A tyrosine set among helical leucine, isoleucine and methionine side chains is the most distinctive residue of this site on the DUF2019 domain-containing protein from Segnochrobactrum spirostomi. The starting design was a helical minibinder of 76 residues. All structures and outcomes were computed rather than measured, with a model's score for the interface standing in for binding.

Target sequence: MKRFHRTARRDVETEAQQRNGGTHMKRVALSRLSDDEIVGRFIDYSIEQEDMILEGRIGKVNRLYDRIEKLIEELRSREGDHRHALLPLLKHANPQVRLKAAWATLSLAPDDALAALKELADAQLYIQALDAGMTLINLERGIFVPK

Starting binder sequence: MSEEDKQLVKTLVQLLKWQFLKQQTSEEERDLIVKMMGELAKEIHEKLETSSLDEIIELIQEFAKVIADQIEKLNQ

Predicted structure:
Amino acid sequence: MKRFHRTARRDVETEAQQRNGGTHMKRVALSRLSDDEIVGRFIDYSIEQEDMILEGRIGKVNRLYDRIEKLIEELRSREGDHRHALLPLLKHANPQVRLKAAWATLSLAPDDALAALKELADAQLYIQALDAGMTLINLERGIFVPK
Amino acid sequence: MSEEDKQLVKTLVQLLKWQFLKQQTSEEERDLIVKMMGELAKEIHEKLETSSLDEIIELIQEFAKVIADQIEKLNQ
């Protein structure tokens, strides 16, 4: 039986991206943000989402899913599909960031995103292993079809 | 299990339910998911005092496979 852990040590050294944390930046039209600003928010929301899961704040976890989806949709809508800006996050130090980046890039870079999901599914981290494992199952069965 | 672990289990169960329900699913699929999530909650409740956190997490993972299989059968 695989032994699981509640969380990995989180590394939050995205210093440039911390200046605008929280709900206030949600009100700025996403079309006005650079790719780098959107990536920064993606990282911040992903890390916050793990924190809210650990604290049992389900309503906030669900709202963060929606916020992250809106960031992905904005990048996808930009000419040439700017979701490529999320690909470096597949190697981010924080496992929740890696999970959300893999989710976001499955259609663009399926080999790299699947490798990240498989690594997380095999990790000894309760949150990411469960989510990644379920994502892989849903992909295989056609329940989840990446855009 | 500690109260912290029990809270984590409850949160993970809700996230599993949410992830299935956020897919574009039929009313029949939604009813199946709700029914099966209720079955999972009952099984977890019966095991909370006798099982480790690792065993409960594994149960949730196996149940996710069962739900996915049932949805696949509905769509055949």
């Amino acid at each position: 039986m695989k032994r699981f852990h509640r969380t990995a040590r989180r590394d939050v050294e995205t210093e440039a991206q911390q200046r605008n944390g929280g709900t206030h930046m949600k009100r700025v039209a996403l079309s006005r943000l650079s790719d780098d600003e959107i990536v920064g928010r993606f990282i911040d929301y992903s890390i916050e989402q793990e924190d809210m899961i650990l604290e049992g704040r389900i309503g906030k976890v669900n709202r963060l899913y929606d916020r992250i989806e809106k960031l992905i949709e904005e990048l996808r809508s930009r000419e040439g599909d700017h979701r490529h800006a999320l690909l470096p996050l597949l190697k981010h130090a924080n496992p929740q960031v890696r999970l959300k980046a893999a989710w976001a890039t499955l259609s663009l870079a399926p080999d790299d995103a699947l490798a990240a999901l498989k690594e997380l599914a095999d990790a000894q981290l309760y949150i990411q292993a469960l989510d990644a494992g379920m994502t892989l199952i849903n992909l295989e069965r056609g329940i989840f079809v990446p855009k | 299990m500690s109260e912290e672990d029990k809270q984590l289990v409850k949160t993970l169960v809700q996230l599993l339910k949410w992830q299935f329900l956020k897919q574009q699913t039929s009313e029949e699929e939604r009813d199946l998911i709700v029914k099966m999530m209720g079955e999972l909650a009952k099984e977890i409740h019966e095991k909370l005092e006798t099982s480790s956190l690792d065993e409960i997490i594994e149960l949730i993972q196996e149940f996710a496979k069962v739900i996915a299989d049932q949805i696949e059968k509905l769509n055949q």

Each step changed the binder and was compared with the best design so far.

## Step 1: Q23L

Binder Gln23, in the loop after helix 1, rested against target Phe144. With Q23L the design was superior by the score, and the change was kept. Leucine retained Phe144 and also reached target Asn138 and Ile143, probably because a nonpolar side chain suits this largely hydrophobic patch better than an amide does.

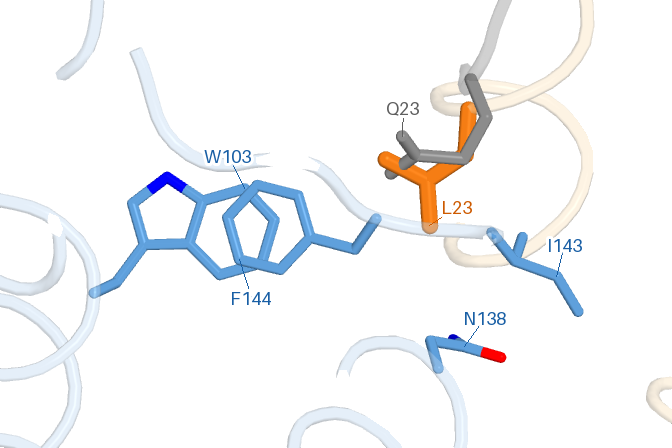
Q23L beside target Trp103, Asn138, Ile143 and Phe144, with the old side chain gray, the new one orange and target residues blue. Here and below, any dashes link polar atoms that lie close in one sampled model; the text follows the consensus of the predictions, so the two can differ.

## Step 2: L12I/K65V

Binder Leu12 in helix 1 touched target Ile127 and Leu130, while Lys65 in helix 3 lay against target Ile137 and made a backbone hydrogen bond to Arg141. L12I/K65V proved inferior and was dropped. Ile12 held only Leu130, and Val65 merely grazed its two partners. Both new residues branch close to the backbone, which may have limited their reach.

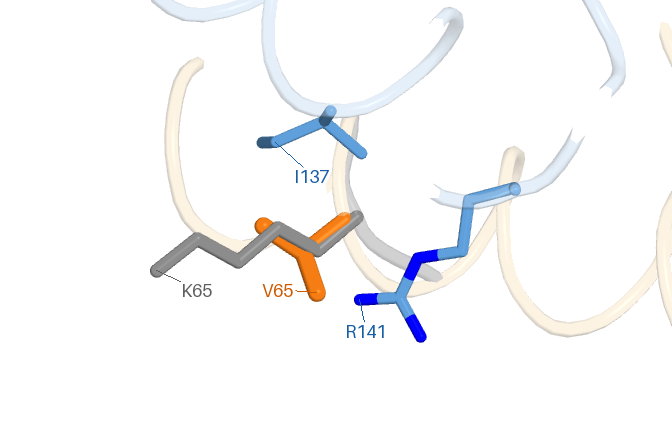
K65V beside target Ile137 and Arg141.

## Step 3: L8A/T11W/I60V

These changes replaced binder Leu8, which lay on target Tyr126, Thr11, which met Ile53 and Ile58, and Ile60, which met Leu130. The variant was far inferior by the score, and the model could not place it reliably. Trimming two hydrophobic contacts and inserting a bulky indole were both plausible causes.

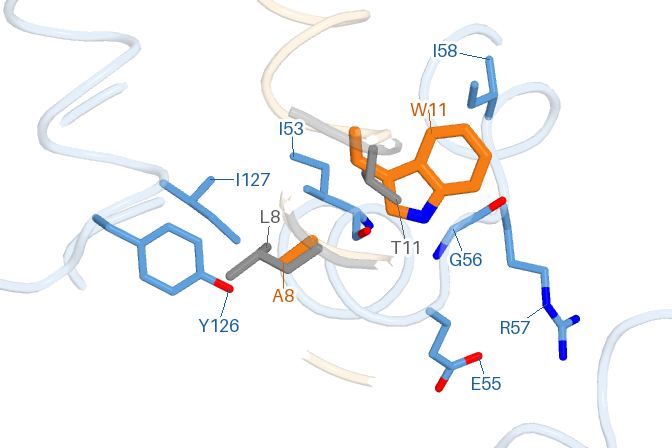
T11W and L8A near target Ile53, Ile58, Tyr126 and Ile127.

## Step 4: L23I/E72L

Binder Leu23 covered target Asn138, Ile143 and Phe144, and Glu72 in helix 3 leaned on target Arg141. The score rated L23I/E72L inferior. Both new residues kept those partners, but helix 1 lost its hydrogen bonds to target Asn62 and Thr135 and one contact with Ile58. A small shift of that helix, or the removal of a negative charge beside Arg141, may have been responsible.

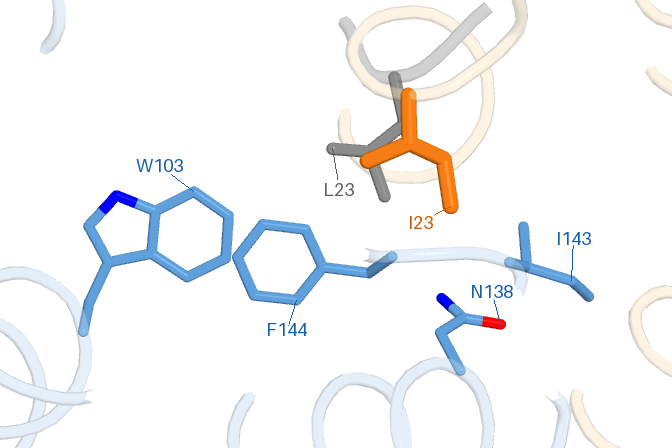
L23I beside target Trp103, Asn138, Ile143 and Phe144.

## Step 5: L12K/K22A

Binder Leu12 sat on target Ile127 and Leu130, while Lys22 lay along target Tyr65 and formed a salt bridge with Asp66. L12K/K22A was inferior by a wide margin and gave no dependable binding mode. It put a charge against a hydrophobic surface and removed an ion pair, either of which could have been costly.

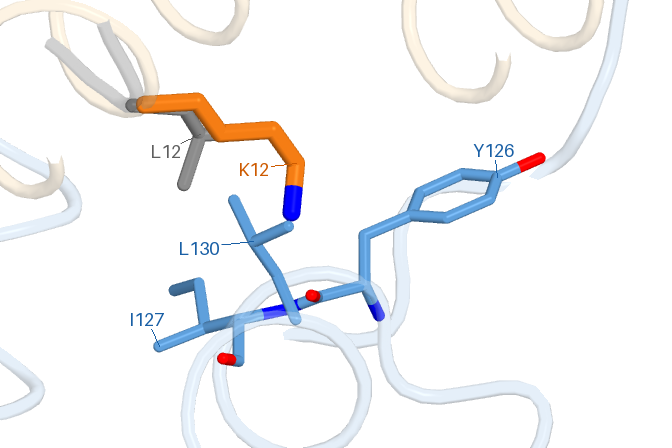
L12K, laid onto the earlier design's pose, with target Tyr126, Ile127 and Leu130.

## Step 6: W18F/Q19M/F20M

In binder helix 1, Trp18 touched target Tyr65 and hydrogen-bonded to Asn62. Gln19 and Phe20 both met target Met134, and Gln19 also bonded to Thr135. The triple change was far inferior, leaving the binder's position uncertain. The new side chains could not replace either hydrogen bond, although reshaped packing around Met134 might equally have been the cause.

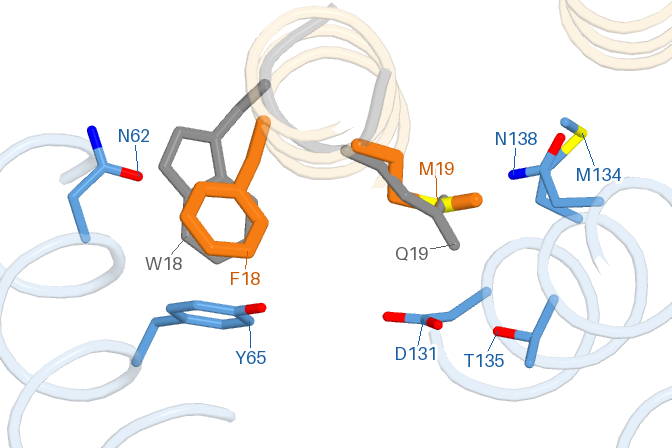
Q19M and W18F, laid onto the earlier design's pose, with target Asn62, Tyr65, Met134 and Thr135.

## Step 7: Q19I/Q24E

Binder Gln19 contacted target Met134 and Thr135, whereas loop residue Gln24 only brushed Ile143. By the score, Q19I/Q24E was far inferior. No trustworthy complex emerged, so contacts could not show whether the isoleucine, the added charge or their combination was responsible.

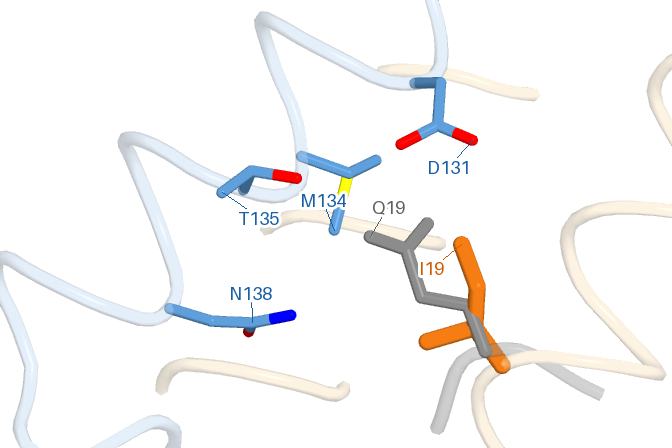
Q19I, laid onto the earlier design's pose, with target Asp131, Met134, Thr135 and Asn138.

## Step 8: L12I/K22N

This pair altered binder Leu12, on target Ile127 and Leu130, and Lys22, on target Tyr65 and Asp66. The result was far inferior to the best design so far. Ile12 again lost Ile127, Asn22 found no lasting partner, and binder Trp18 lost its hydrogen bond to target Asn62. Asparagine, short and uncharged, was probably unable to do the work of lysine.

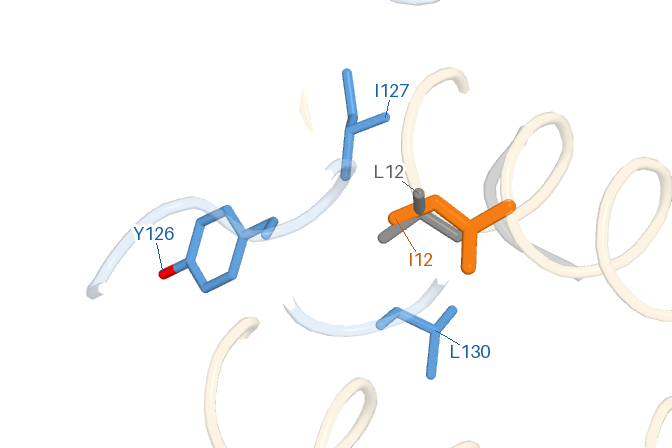
L12I beside target Tyr126, Ile127 and Leu130.

## Step 9: K22R/V34D

Binder Lys22 touched target Tyr65 and paired with Asp66, while Val34 in helix 2 had no regular target contact. K22R/V34D was far superior by the score, and both changes were carried forward. Arg22 kept the two contacts and added a hydrogen bond to target Asn62, while Asp34 stayed clear of the target. The guanidinium group, with its extra hydrogen-bond donors, was the likelier source of the gain, though it was not tested alone.

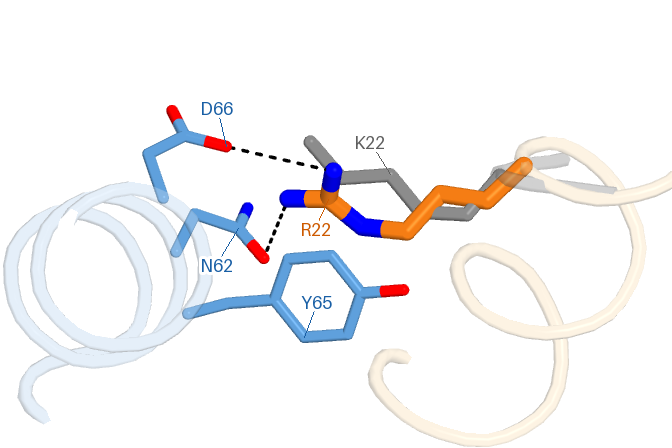
K22R beside target Asn62, Tyr65 and Asp66.

## Step 10: L53D/K65L

In binder helix 3, Leu53 rested on target Tyr126 and Lys65 on Ile137. L53D/K65L came out far inferior, without a credible docked arrangement. A carboxylate is a poor substitute for leucine against an aromatic ring, but the loss of lysine near target Ile137 may also have mattered.

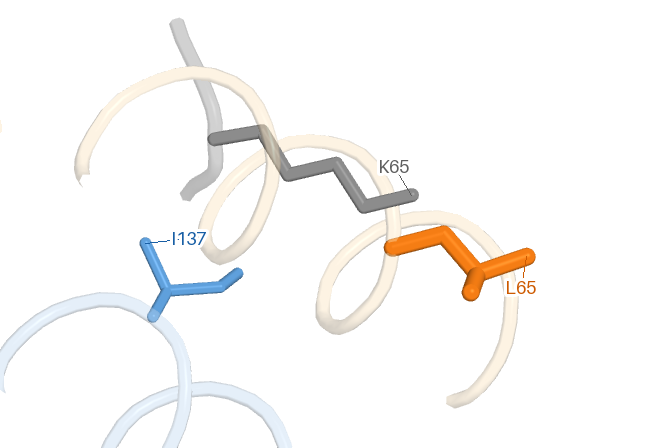
K65L, laid onto the earlier design's pose, with target Ile137.

## Step 11: T11N

Binder Thr11 lay against target Ile53 and Ile58. T11N left the score essentially unchanged and was not adopted. Asn11 instead hydrogen-bonded to the backbone of target Leu54 and touched Gly56, apparently trading nonpolar contact for a polar one of similar worth.

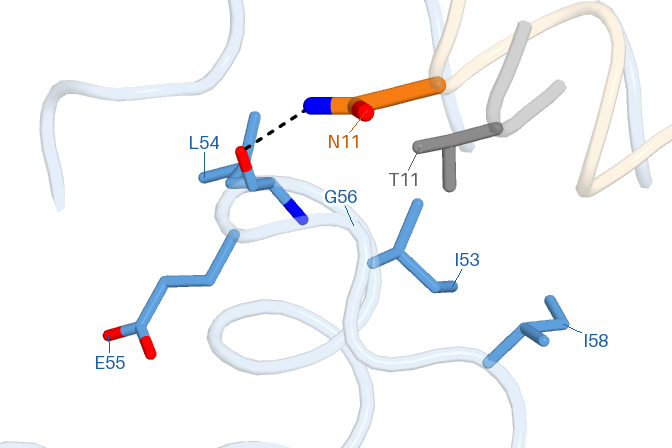
T11N beside target Ile53, Leu54, Gly56 and Ile58.

## Step 12: E55F

Binder Glu55 in helix 3 touched only Met1, at the target's amino terminus. E55F was far inferior by the score, and the model no longer settled on a placement. That one peripheral contact did not explain so large an effect.

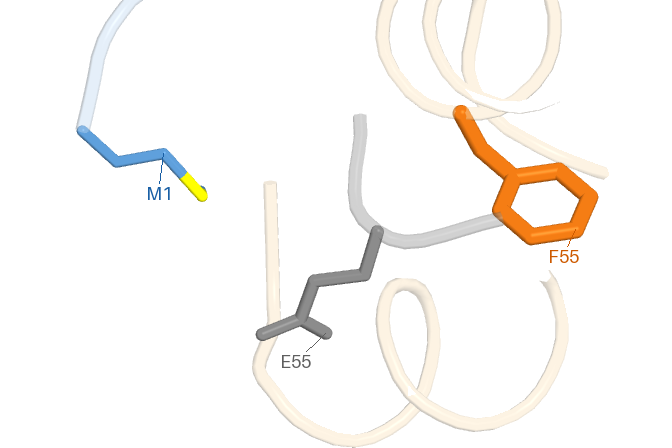
E55F, laid onto the earlier design's pose, with target Met1.

## Step 13: A41E

Binder Ala41 in helix 2 had no consistent partner on the target. A41E scored about level with the best design so far and was set aside. Glutamate made no lasting contact either, as expected for a position away from the interface.

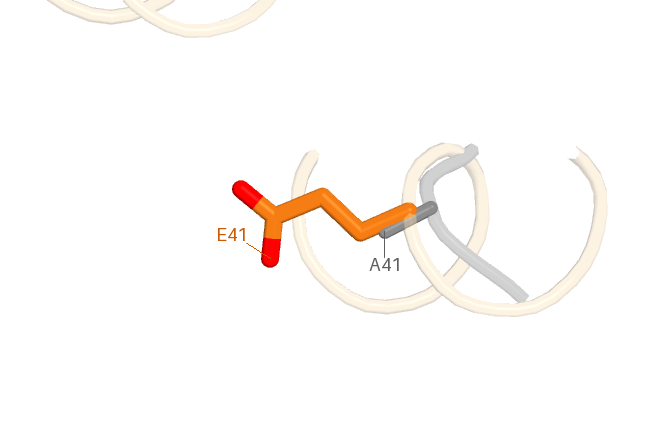
A41E, with no target residue close enough to be drawn.

## Step 14: Q14D/A41E

Binder Gln14 in helix 1 touched target Ile58, and Ala41 lay away from the target. Q14D/A41E was neither superior nor inferior, so it was not retained. Asp14 still reached Ile58, which suggested that this contact did not depend on a long or neutral side chain.

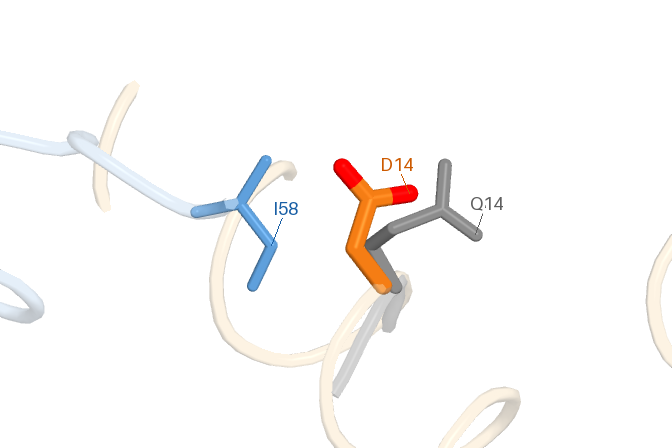
Q14D beside target Ile58.

## Step 15: Q19I/L21E/I57V

Binder Gln19 now hydrogen-bonded to target Asp131 and touched Met134, Leu21 had no regular partner, and Ile57 lay on target Tyr126. Q19I/L21E/I57V was superior by the score, and all three changes were kept.

Ile19 packed against Asp131 and Met134, Val57 retained Tyr126, and Glu21 remained free. Binder Leu12 gained target Tyr126 and Leu15 gained Ile127 and Leu130, although helix 3 lost contacts with target Arg3, Phe4 and Leu130. Closer hydrophobic seating of helix 1 may have outweighed those losses. Q19I had also been part of the far inferior variant in step 7, so its effect seemed to depend on the accompanying residues.

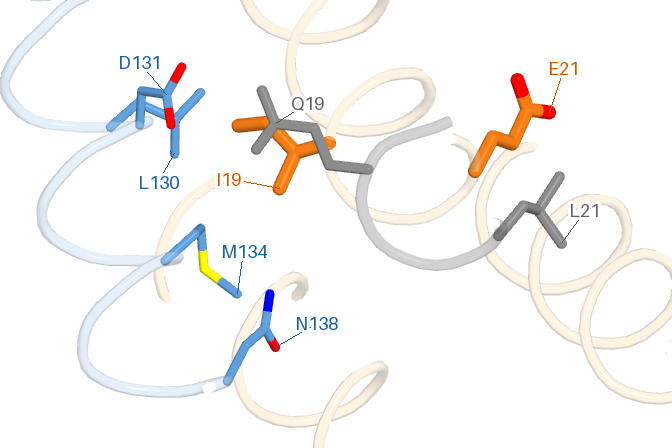
Q19I and L21E near target Leu130, Asp131, Met134 and Asn138.

## Step 16: H45E

Binder His45 in helix 2 made no sustained contact with the target. The score was practically indifferent to H45E, which was not kept. Glu45 likewise found no partner, so its charge probably had little to act on.

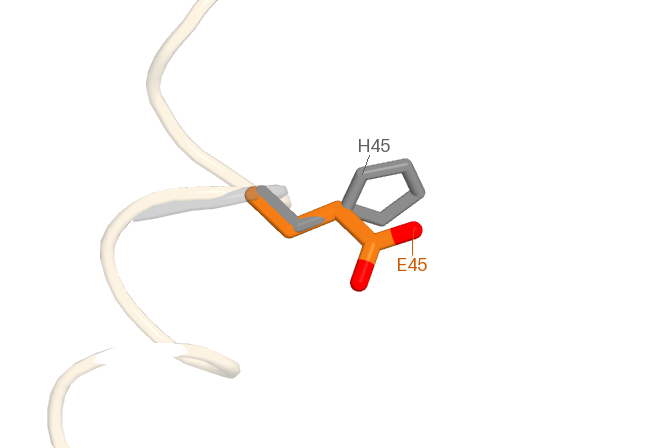
H45E, with no target residue close enough to be drawn.

## Step 17: L12I/V57A

Binder Leu12 by now spanned target Tyr126, Ile127 and Leu130, and Val57 also met Tyr126. L12I/V57A was far inferior by the score. Ile12 only grazed Leu130 and Ala57 lost touch with the target, so the tyrosine was deprived of two nonpolar neighbors at once. Every variant containing L12I had been inferior and lacked its Ile127 contact, though each carried a second change.

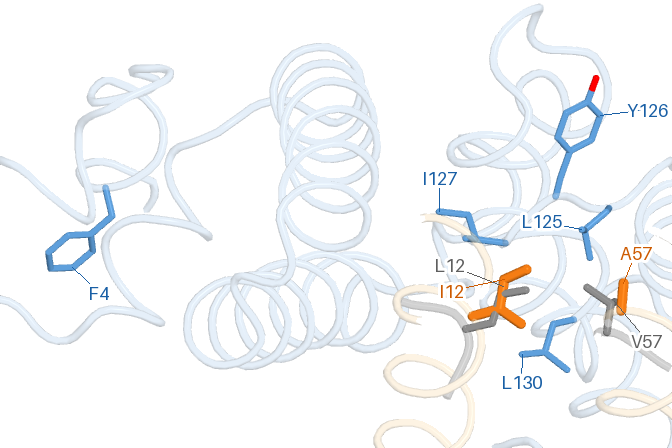
L12I and V57A near target Tyr126, Ile127 and Leu130.

## Step 18: W18I/E29Q

Binder Trp18 covered target Ile58, Val61, Asn62 and Tyr65 and hydrogen-bonded to Asn62, while Glu29 in helix 2 had no regular partner. W18I/E29Q scored about the same as the best design so far and was not adopted. Ile18 kept all but Asn62, and binder Arg22 gained salt bridges with target Asp66 and Glu69. The indole and its hydrogen bond thus appeared dispensable here, perhaps because those ion pairs compensated.

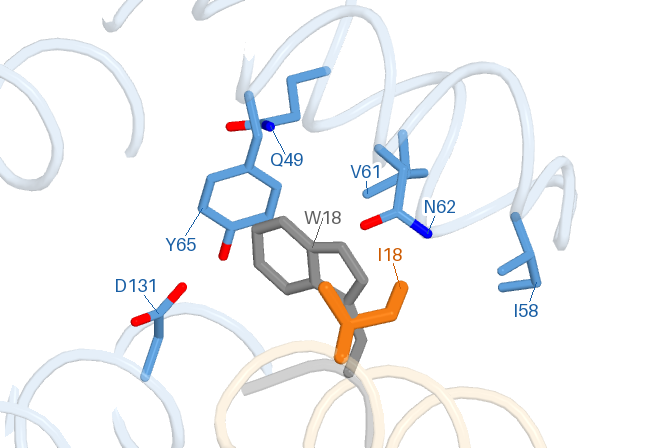
W18I beside target Ile58, Val61, Asn62 and Tyr65.

## Step 19: A41E/A64G

Binder Ala41 lay outside the interface, and Ala64 in helix 3 touched target Met134. The score rated A41E/A64G superior, and both changes were kept. Gly64 scarcely reached Met134, but binder Leu16 and Ile19 gained target Leu130 and Arg22 bonded to Thr135, while Trp18 gave up some packing. Because A41E alone had made no real difference in an earlier background, glycine was the likelier cause, possibly by making room for helix 1 to settle.

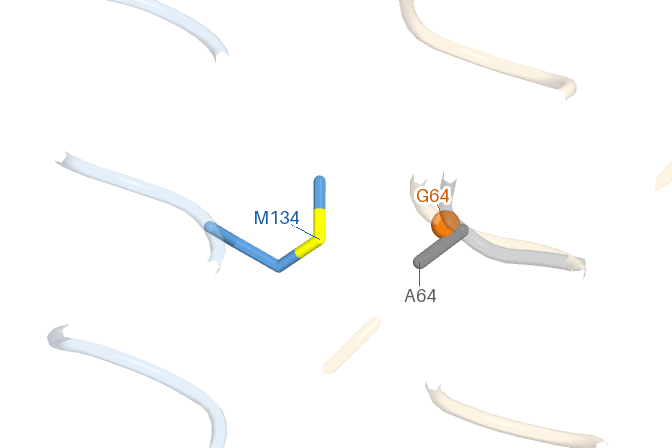
A64G beside target Met134.

## The resulting design

The best design overall carried Q19I/L21E/R-substituted position 22 (K22R) together with Q23L/V34D/A41E/I57V/A64G. It was far superior to the starting design by the score, and its interface was predicted with confidence.

Final binder sequence: MSEEDKQLVKTLVQLLKWIFERLQTSEEERDLIDKMMGELEKEIHEKLETSSLDEIVELIQEFGKVIADQIEKLNQ

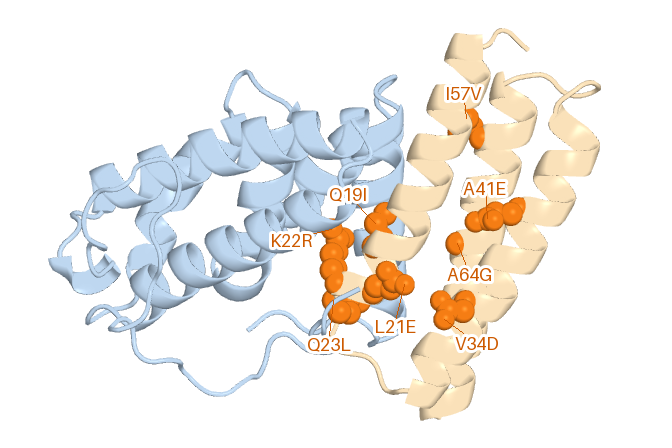
The whole final complex, with the target pale blue, the binder pale orange and side chains that differ from the start as orange spheres.

## What the target wants from a binder

The predictions favored a continuous nonpolar face over target Tyr126, Ile127, Leu130 and Met134. Binder Leu8, Leu12, Leu15, Leu16, Ile19 and Phe20 supplied it from helix 1, and Leu53, Val57 and Ile60 from helix 3, with Asp54 hydrogen-bonding to the tyrosine. Leucine appeared preferable at position 12, valine was large enough at 57, and glycine suited 64.

Binder position 22 favored a long, positive side chain. In the final model Arg22 paired with target Asp131 rather than Asp66, bonded to Thr135 and lay against Phe4, Tyr65 and Trp103, despite the like charge of nearby Lys100. Leucine was favored at binder position 23, over target Ile143 and Phe144. In helix 3, Lys65 on target Ile137 and the salt bridge from Asp69 to target Arg141 completed the interface. Binder positions 11, 14 and 18 accepted some substitution, as did the helix 2 positions tested.

The predictions argued against charge at binder positions 12 and 53, shorter side chains at 22, alanine at 57, aliphatic replacements for Lys65 and phenylalanine at 55. Only the last was tested alone, so the others remain inferences from combined changes.